Interviewer: The target sequence is MFGTIAHATLKPGQEGKLEAQLQDWKRDIRPKIPGPVVNLVGHRAGKLDEVVFIALTQDEATYRKLAEMPEQHQFYLRFNEVFTGEPTWEDVELEWDIRD

The starting antibody Fv is VH: EVQLVESGPALVKPTQTLTLTCSFSGFSVSNSNIHISWIRQPPGKALEWLALISSSSSSDYITYSSSLKTRLTISKDTSKSQVVLTMTNMDPVDTATYYCARLLRGWGTPIPAFGLWGRGTLVTVSS VL: QPVLTQPPSASGTPGQRVTISCSGSSSNIGSSFVSWYQQVPGTAPKLLIYGNSFRPSGVPDRFSGSKSATSASLAISGLQSEDEADYYCAAGDSSNYRVVVFGGGTKLTVL

In silico complex, binder last:
Amino acid sequence: MFGTIAHATLKPGQEGKLEAQLQDWKRDIRPKIPGPVVNLVGHRAGKLDEVVFIALTQDEATYRKLAEMPEQHQFYLRFNEVFTGEPTWEDVELEWDIRD
Amino acid sequence: EVQLVESGPALVKPTQTLTLTCSFSGFSVSNSNIHISWIRQPPGKALEWLALISSSSSSDYITYSSSLKTRLTISKDTSKSQVVLTMTNMDPVDTATYYCARLLRGWGTPIPAFGLWGRGTLVTVSS
Amino acid sequence: QPVLTQPPSASGTPGQRVTISCSGSSSNIGSSFVSWYQQVPGTAPKLLIYGNSFRPSGVPDRFSGSKSATSASLAISGLQSEDEADYYCAAGDSSNYRVVVFGGGTKLTVL
């Protein structure tokens, strides 16, 4: 699988809006992505405003097509409204899958 | 306010190396937020794409125009909020307005569309 | 030679609809999204359309874009004198998705 690990700082009081935006993404964008998707969102342990996102698709080609979708760009603009700045991104490629 | 500003010499002699700087302000600057391209336009002629630097926190993705690849180098300086283009062996046909522009984003990877442009800087190559 | 082909000029009268074509190949327009730029003489280009048909905030809805196979089109309805400018299409490249290619540009004259 290929995708990204991202970090951003949440503005005070925006957790509910963030959750709503993630539900919108699942409703509106997820159905357009072929194959398995991992989209996990949390925060650094003990730091509720330091949000961490793990987003993976089946391969790099799928990830690139997702990133280029105009609907994804529109979502990204709304998503950024709850953070103090743009997220930082680390692209990753998973070599081993040892999950149960 | 989000801005890009190009800077460099207005006049360059043939065979010299051109160095252009794109300075940006009004948005958060980190390794993963640098998605800058250089485009040039000779007087009265079409836009020509030159180079792109697109960064993640762990790596830089750099591409060049295939016809100019051997003459171009693009780099970044995050601490100065700058991207630098170097073009070697300048010739009078390289006389153009040089623009820097920032790509749009949909996720971790940018979209091949230029949402923000600098005002451009004219570079004349003459002996 | 520009990689994407546009007519070198187009014209119309105020209130009319004008279209500008952009022809490419399966390796660029056929496999990538198209963007369109307006350049008023003496100024930097401005993004009009991205993702084939999407307008960024602040672009009037009389500008519209479309794509079919390896060709793209920009339409301007309700033509106004301030629309007189150069228009460029651009697309990515399937062989290297971080490469961008431009059309040769179209000079639009408002009569």
């Amino acid at each position: 699988m290929f995708g990204t690990i991202a970090h951003a700082t949440l503005k005070p009081g925006q957790e509910g809006k963030l959750e709503a935006q993630l539900q919108d993404w699942k409703r509106d964008i997820r159905p357009k992505i072929p194959g398995p998707v991992v989209n996990l969102v949390g925060h650094r342990a003990g730091k509720l405003d330091e949000v961490v996102f793990i987003a993976l698709t089946q391969d790099e080609a799928t990830y690139r097509k997702l990133a280029e979708m105009p609907e994804q760009h529109q979502f990204y603009l709304r998503f950024n409204e709850v953070f103090t700045g743009e997220p930082t991104w680390e692209d990753v490629e998973l070599e081993w899958d040892i999950r149960d | 306010e989000v801005q890009l500003v190009e800077s460099g010499p207005a006049l360059v002699k043939p065979t010299q190396t051109l160095t252009l700087t794109c300075s940006f302000s009004g948005f958060s600057v980190s390794n993963s937020n640098i998605h800058i391209s250089w485009i040039r336009q000779p007087p009265g002629k079409a836009l020509e794409w030159l180079a792109l630097i697109s960064s993640s926190s762990s790596s830089d993705y750099i591409t060049y125009s295939s016809s100019l690849k051997t003459r171009l180098t693009i780099s970044k300086d995050t601490s100065k909020s700058q991207v630098v283009l170097t073009m070697t062996n300048m010739d009078p046909v390289d006389t153009a307005t040089y623009y820097c522009a920032r790509l749009l984003r949909g996720w971790g990877t940018p979209i091949p569309a230029f949402g923000l442009w600098g005002r451009g800087t004219l570079v004349t190559v003459s002996s | 030679q520009p990689v994407l082909t546009q007519p070198p000029s187009a014209s119309g009268t105020p209130g009319q609809r004008v279209t500008i074509s952009c022809s490419g190949s399966s390796s660029n327009i056929g496999s990538s999204f198209v963007s369109w730029y307006q350049q008023v003489p003496g100024t930097a280009p401005k993004l009009l359309i991205y993702g084939n048909s999407f307008r960024p905030s602040g672009v009037p809805d009389r500008f519209s874009g479309s794509k079919s196979a390896t060709s793209a089109s920009l339409a301007i309805s309700g033509l106004q004198s301030e629309d007189e400018a150069d228009y460029y299409c651009a697309a990515g490249d399937s062989s290297n998705y971080r490469v961008v290619v431009f059309g040769g540009g179209t000079k639009l004259t408002v009569l």

Where is the site?

Designer: It lies on a stress-response A/B barrel domain-containing protein from a Chloroflexia bacterium, spanning a largely helical stretch from Y63 to L77 and strand residues including F53, A55 and T88 to D91. All structures and outcomes here are computed, not measured. H: and L: mark the antibody's heavy and light chains, each numbered sequentially, and unprefixed residues are the target's. The starting design has no reliable pose.

Interviewer: What happens with R to K at position H:102 and G to A at H:106, both in CDR-H3?

Designer: Predicted affinity falls. Neither design settles into a pose, so contacts cannot explain why. The start remains the running best.

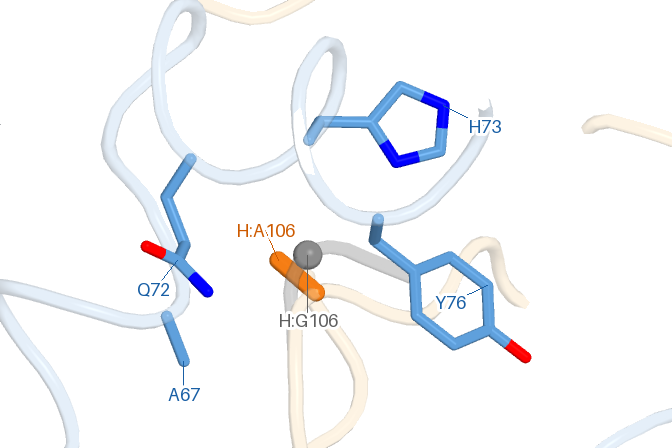
G to A at H:106 near A67, Q72, H73 and Y76, with old side chains gray, new ones orange and target residues blue. In every panel, a dashed line is a polar contact in that particular model; the text follows the consensus of the predictions, so the two can differ.

Interviewer: And S to K at H:32 in CDR-H1, with G to L at L:51 in CDR-L2?

Designer: This variant is a better predicted binder and becomes the running best. A pose emerges, with H:K32 forming a salt bridge to E90 and L:L51 resting against H73. Either could help anchor it.

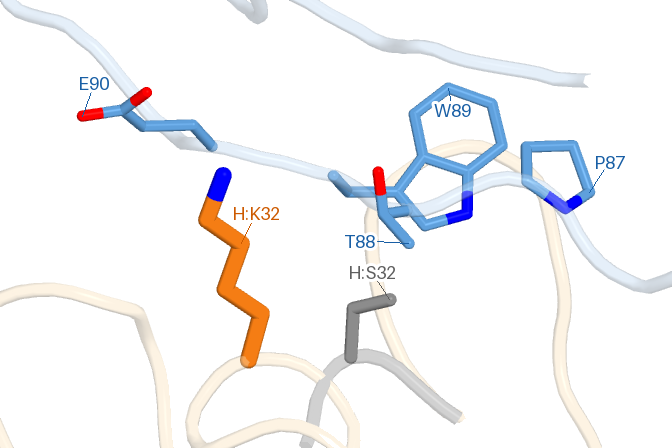
S to K at H:32, with P87, T88, W89 and E90.

Interviewer: What about G to F at H:106 and G to W at H:108?

Designer: Predicted affinity falls sharply, and the pose is lost. In the running best, H:G106 grazes H73, Y76 and W89, while H:G108 grazes Y63, R64, W89 and D91. There is probably little room for rings so near the target. The glycines stay.

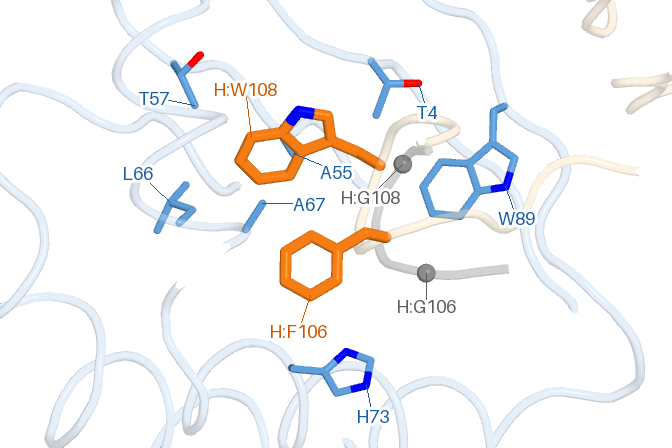
G to F at H:106 and G to W at H:108, with target residues including A55, L66, A67, H73 and W89.

Interviewer: Suppose we take W to H at H:107 and Y to M at L:50.

Designer: That is a poorer predicted binder, with no dependable pose, so both are dropped. H:W107 in CDR-H3 fills a largely hydrophobic pocket including F53, A55, Y63, Y76 and W89, which smaller, more polar histidine may fill badly. The framework residue L:Y50 packs against H73 and hydrogen-bonds to it, a role methionine is ill suited to copy.

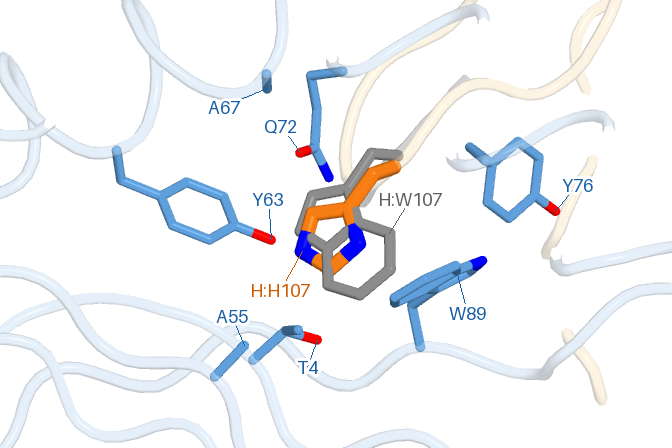
W to H at H:107, with target residues including A55, Y63, Y76 and W89.

Interviewer: How does K to D at H:32 fare alongside F to Y at L:54?

Designer: Predicted affinity falls and the pose becomes uncertain, leaving the running best unchanged. Aspartate puts a negative charge where lysine pairs with E90. L:F54 in CDR-L2 lies against P70, H73 and Q74, where an added hydroxyl might fit poorly.

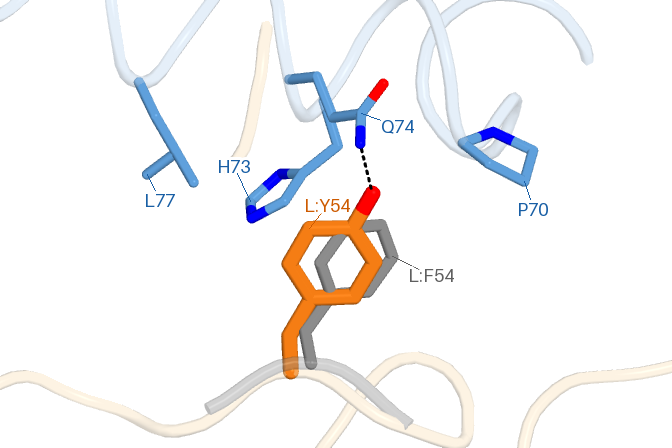
F to Y at L:54, with P70, H73, Q74 and L77.

Interviewer: What of T to D at H:109 and I to L at H:111, in CDR-H3?

Designer: Predicted affinity rises, and both carry forward. H:D109 keeps threonine's packing against R64 and adds a salt bridge to it. H:L111 still brushes H73, and now A67 too. The new charge pair plausibly helps, although H:D109 sits near the similarly charged D91 and H:R102 loses its bridge to E86.

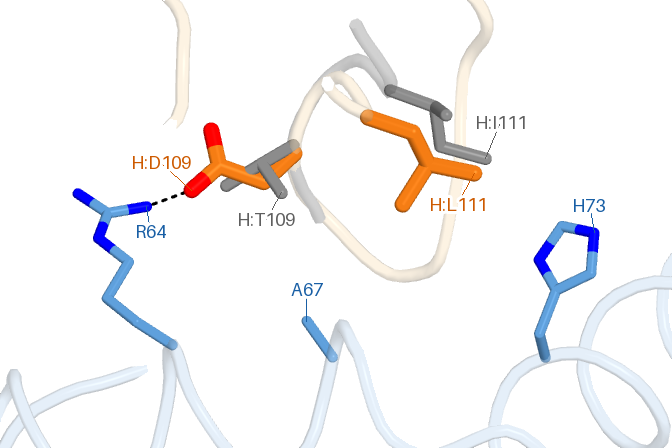
T to D at H:109 and I to L at H:111, with R64, A67 and H73.

Interviewer: And W to F at H:107 with Y to L at L:50?

Designer: This is a poorer predicted binder, so neither is kept. The pose shifts. H:F107 gains a backbone hydrogen bond to H73 but lacks tryptophan's contacts with F53, F75, Y76 and F79, suggesting a less filled pocket. L:L50 meets L77 instead of bonding to H73. The H:R102 bridge to E86 returns, while H:D109 loses its bridge to R64.

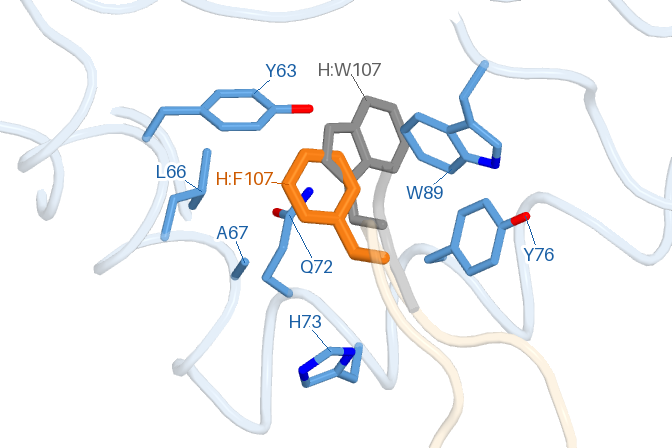
W to F at H:107, with target residues including Y63, L66, A67, Q72 and W89.

Interviewer: What comes of G to L at H:106 and G to M at H:108?

Designer: The variant is a much poorer predicted binder, without a credible pose, and is discarded. Even flexible side chains may crowd the glycines' close approach to W89, or disturb the loop's shape around H:W107.

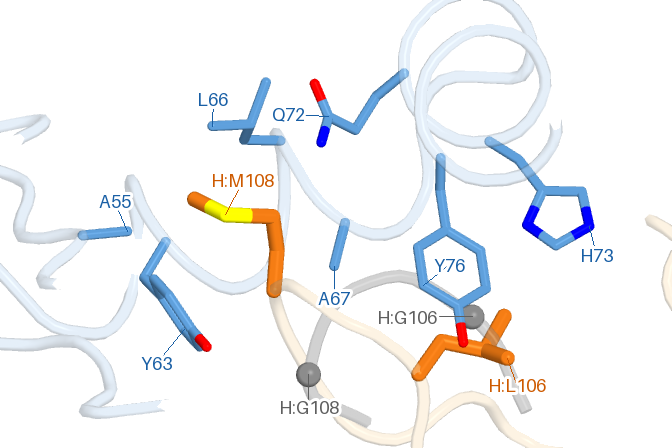
G to L at H:106 and G to M at H:108, with target residues including Y63, A67, H73 and Y76.

Interviewer: How about G to R at H:106 and L to R at H:111?

Designer: Predicted affinity falls steeply, no pose holds, and the running best stands. Both original residues only skim the target around H73, where long, charged side chains could be hard to accommodate.

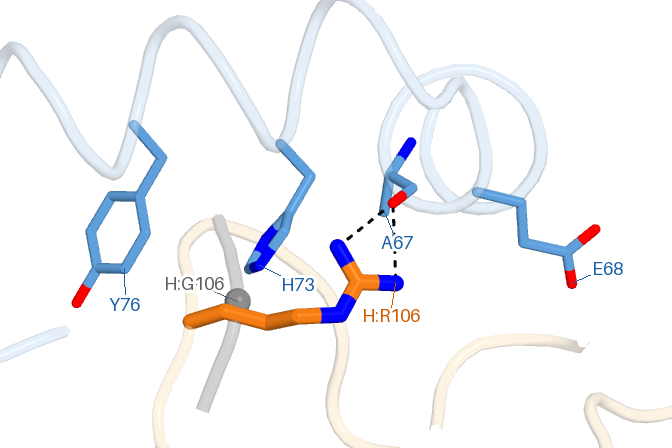
G to R at H:106, with A67, E68, H73 and Y76.

Interviewer: Consider K to N at H:32, S to E at H:56 and N to S at L:96.

Designer: Together they give a better predicted binder, the new running best. H:K32 has already lost steady contact with E90, and neither H:32 nor L:96 contacts the target consistently before or after. In CDR-H2, H:E56 packs against D91, which serine only grazes, despite their matching charges. H:W107 trades A67 for L66, and H:L111 settles against A67 and E68. Closer packing may contribute, but no substitution is isolated.

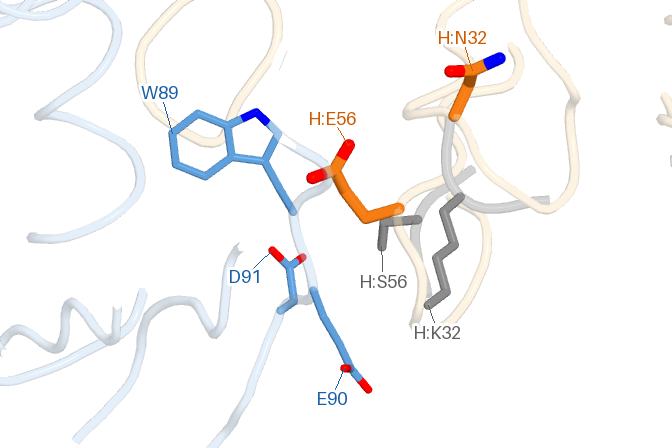
K to N at H:32 and S to E at H:56, with W89, E90 and D91.

Interviewer: What follows from S to I at H:57, L to F at H:111 and Y to V at L:50?

Designer: Predicted affinity falls a long way, with no reliable pose, and none is retained. Isoleucine puts a greasy group where H:S57 meets E90, phenylalanine may crowd A67 and E68, and valine cannot make tyrosine's hydrogen bond to H73.

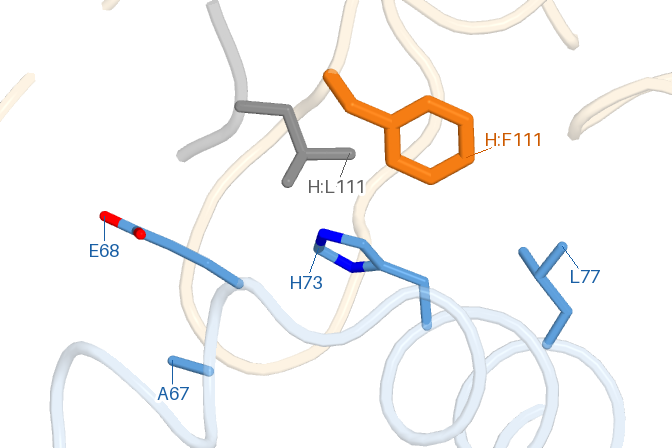
L to F at H:111, with A67, E68, H73 and L77.

Interviewer: And G to T at H:106, L to F at H:111 and F to I at L:54?

Designer: This is a far poorer predicted binder whose pose disappears, so the running best holds. Threonine adds a branch where glycine skims A67, H73, Y76 and W89, and H:111 again grows bulkier. Isoleucine removes the flat ring lying on P70, H73 and Q74. Any of these could be responsible.

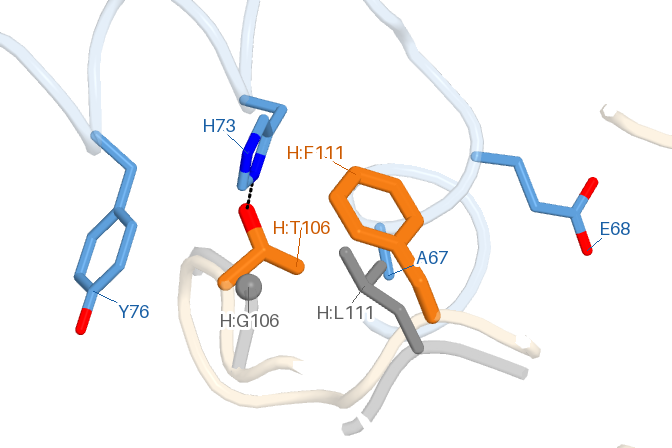
G to T at H:106 and L to F at H:111, with A67, E68, H73 and Y76.

Interviewer: What about Y to F at L:50 with F to R at L:54?

Designer: Predicted affinity falls heavily, no trustworthy pose remains, and both are rejected. Phenylalanine keeps the ring at L:50 but lacks the hydroxyl for bonding to H73. Arginine replaces the other ring beside H73 with a flexible, charged chain, so the hydroxyl alone cannot be blamed.

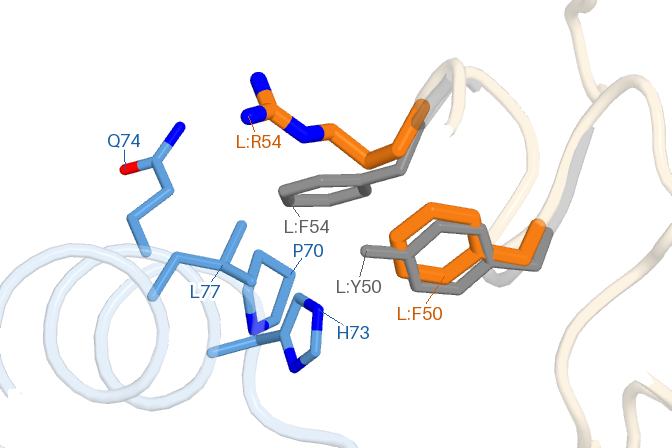
Y to F at L:50 and F to R at L:54, laid onto the earlier design's pose, with P70, H73, Q74 and L77.

Interviewer: How do L to S at H:103 and P to V at H:110 turn out?

Designer: Predicted affinity rises, making this the running best. Neither CDR-H3 position touches the target steadily before or after, so the effect is presumably indirect, perhaps through loop shape. H:E56 gains a salt bridge to R64 and H:R102 regains one to E86. Meanwhile H:R105 leaves E86 for the like-charged R64, and H:S57 loses its packing on E90.

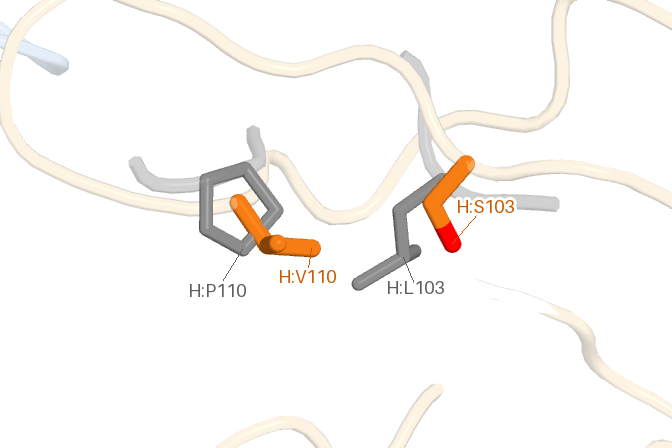
L to S at H:103 and P to V at H:110, with no target residue near enough to draw.

Interviewer: And F to H at L:33 in CDR-L1, with L to H at L:51?

Designer: The variant is a better predicted binder, and both carry forward. L:H33 keeps phenylalanine's packing against E68 and adds a hydrogen bond to its backbone. L:H51 extends leucine's contact with H73 to E68 and P70, and bonds to the backbone of A67. Rings that also hydrogen-bond seem to suit this exposed backbone. H:S57 returns to E90 and bonds to the W89 backbone, although H:E56 loses its bridge to R64.

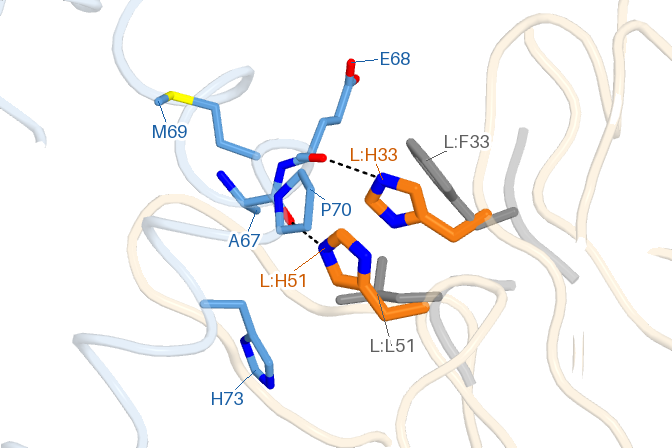
F to H at L:33 and L to H at L:51, with A67, E68, M69, P70 and H73.

Interviewer: Which design is best overall?

Designer: That last variant, a far better predicted binder than the start, with a confidently modelled interface. Its sequence is VH: EVQLVESGPALVKPTQTLTLTCSFSGFSVSNNNIHISWIRQPPGKALEWLALISSESSSDYITYSSSLKTRLTISKDTSKSQVVLTMTNMDPVDTATYYCARSLRGWGDVLPAFGLWGRGTLVTVSS VL: QPVLTQPPSASGTPGQRVTISCSGSSSNIGSSHVSWYQQVPGTAPKLLIYHNSFRPSGVPDRFSGSKSATSASLAISGLQSEDEADYYCAAGDSSSYRVVVFGGGTKLTVL

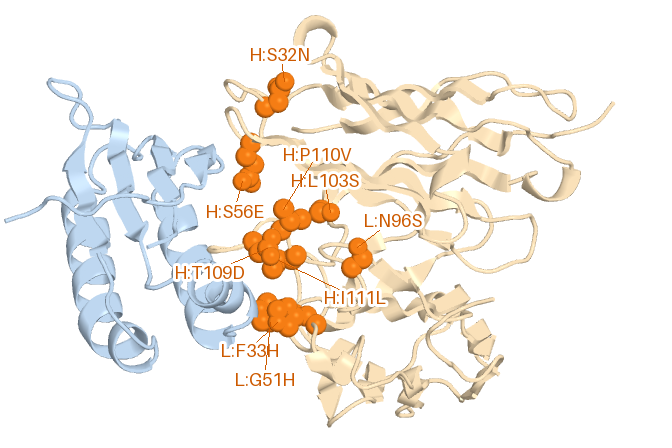
The final complex, with the target pale blue, the binder pale orange and side chains that differ from the start as orange spheres.

Interviewer: What does this target want from a binder?

Designer: The predictions favor tryptophan at H:107, in the pocket formed by T4, F53, A55, Y76 and W89, flanked by glycines at H:106 and H:108. Along the helical face, they favor L:Y50 bonding to H73, L:F54 lying across P70 to L77, and histidines at L:33 and L:51 reaching the backbone. At the strand edge, H:N33 and H:S57 bond to the backbone, while H:R102 and H:R105 pair with E86 and D91. H:D109 rests against R64, though its salt bridge, like several others, does not persist.

The predictions disfavor side chains at those glycines, bulkier residues at H:111, smaller rings at H:107, and replacing L:Y50 or L:F54. Because substitutions always come in groups, each preference is an inference.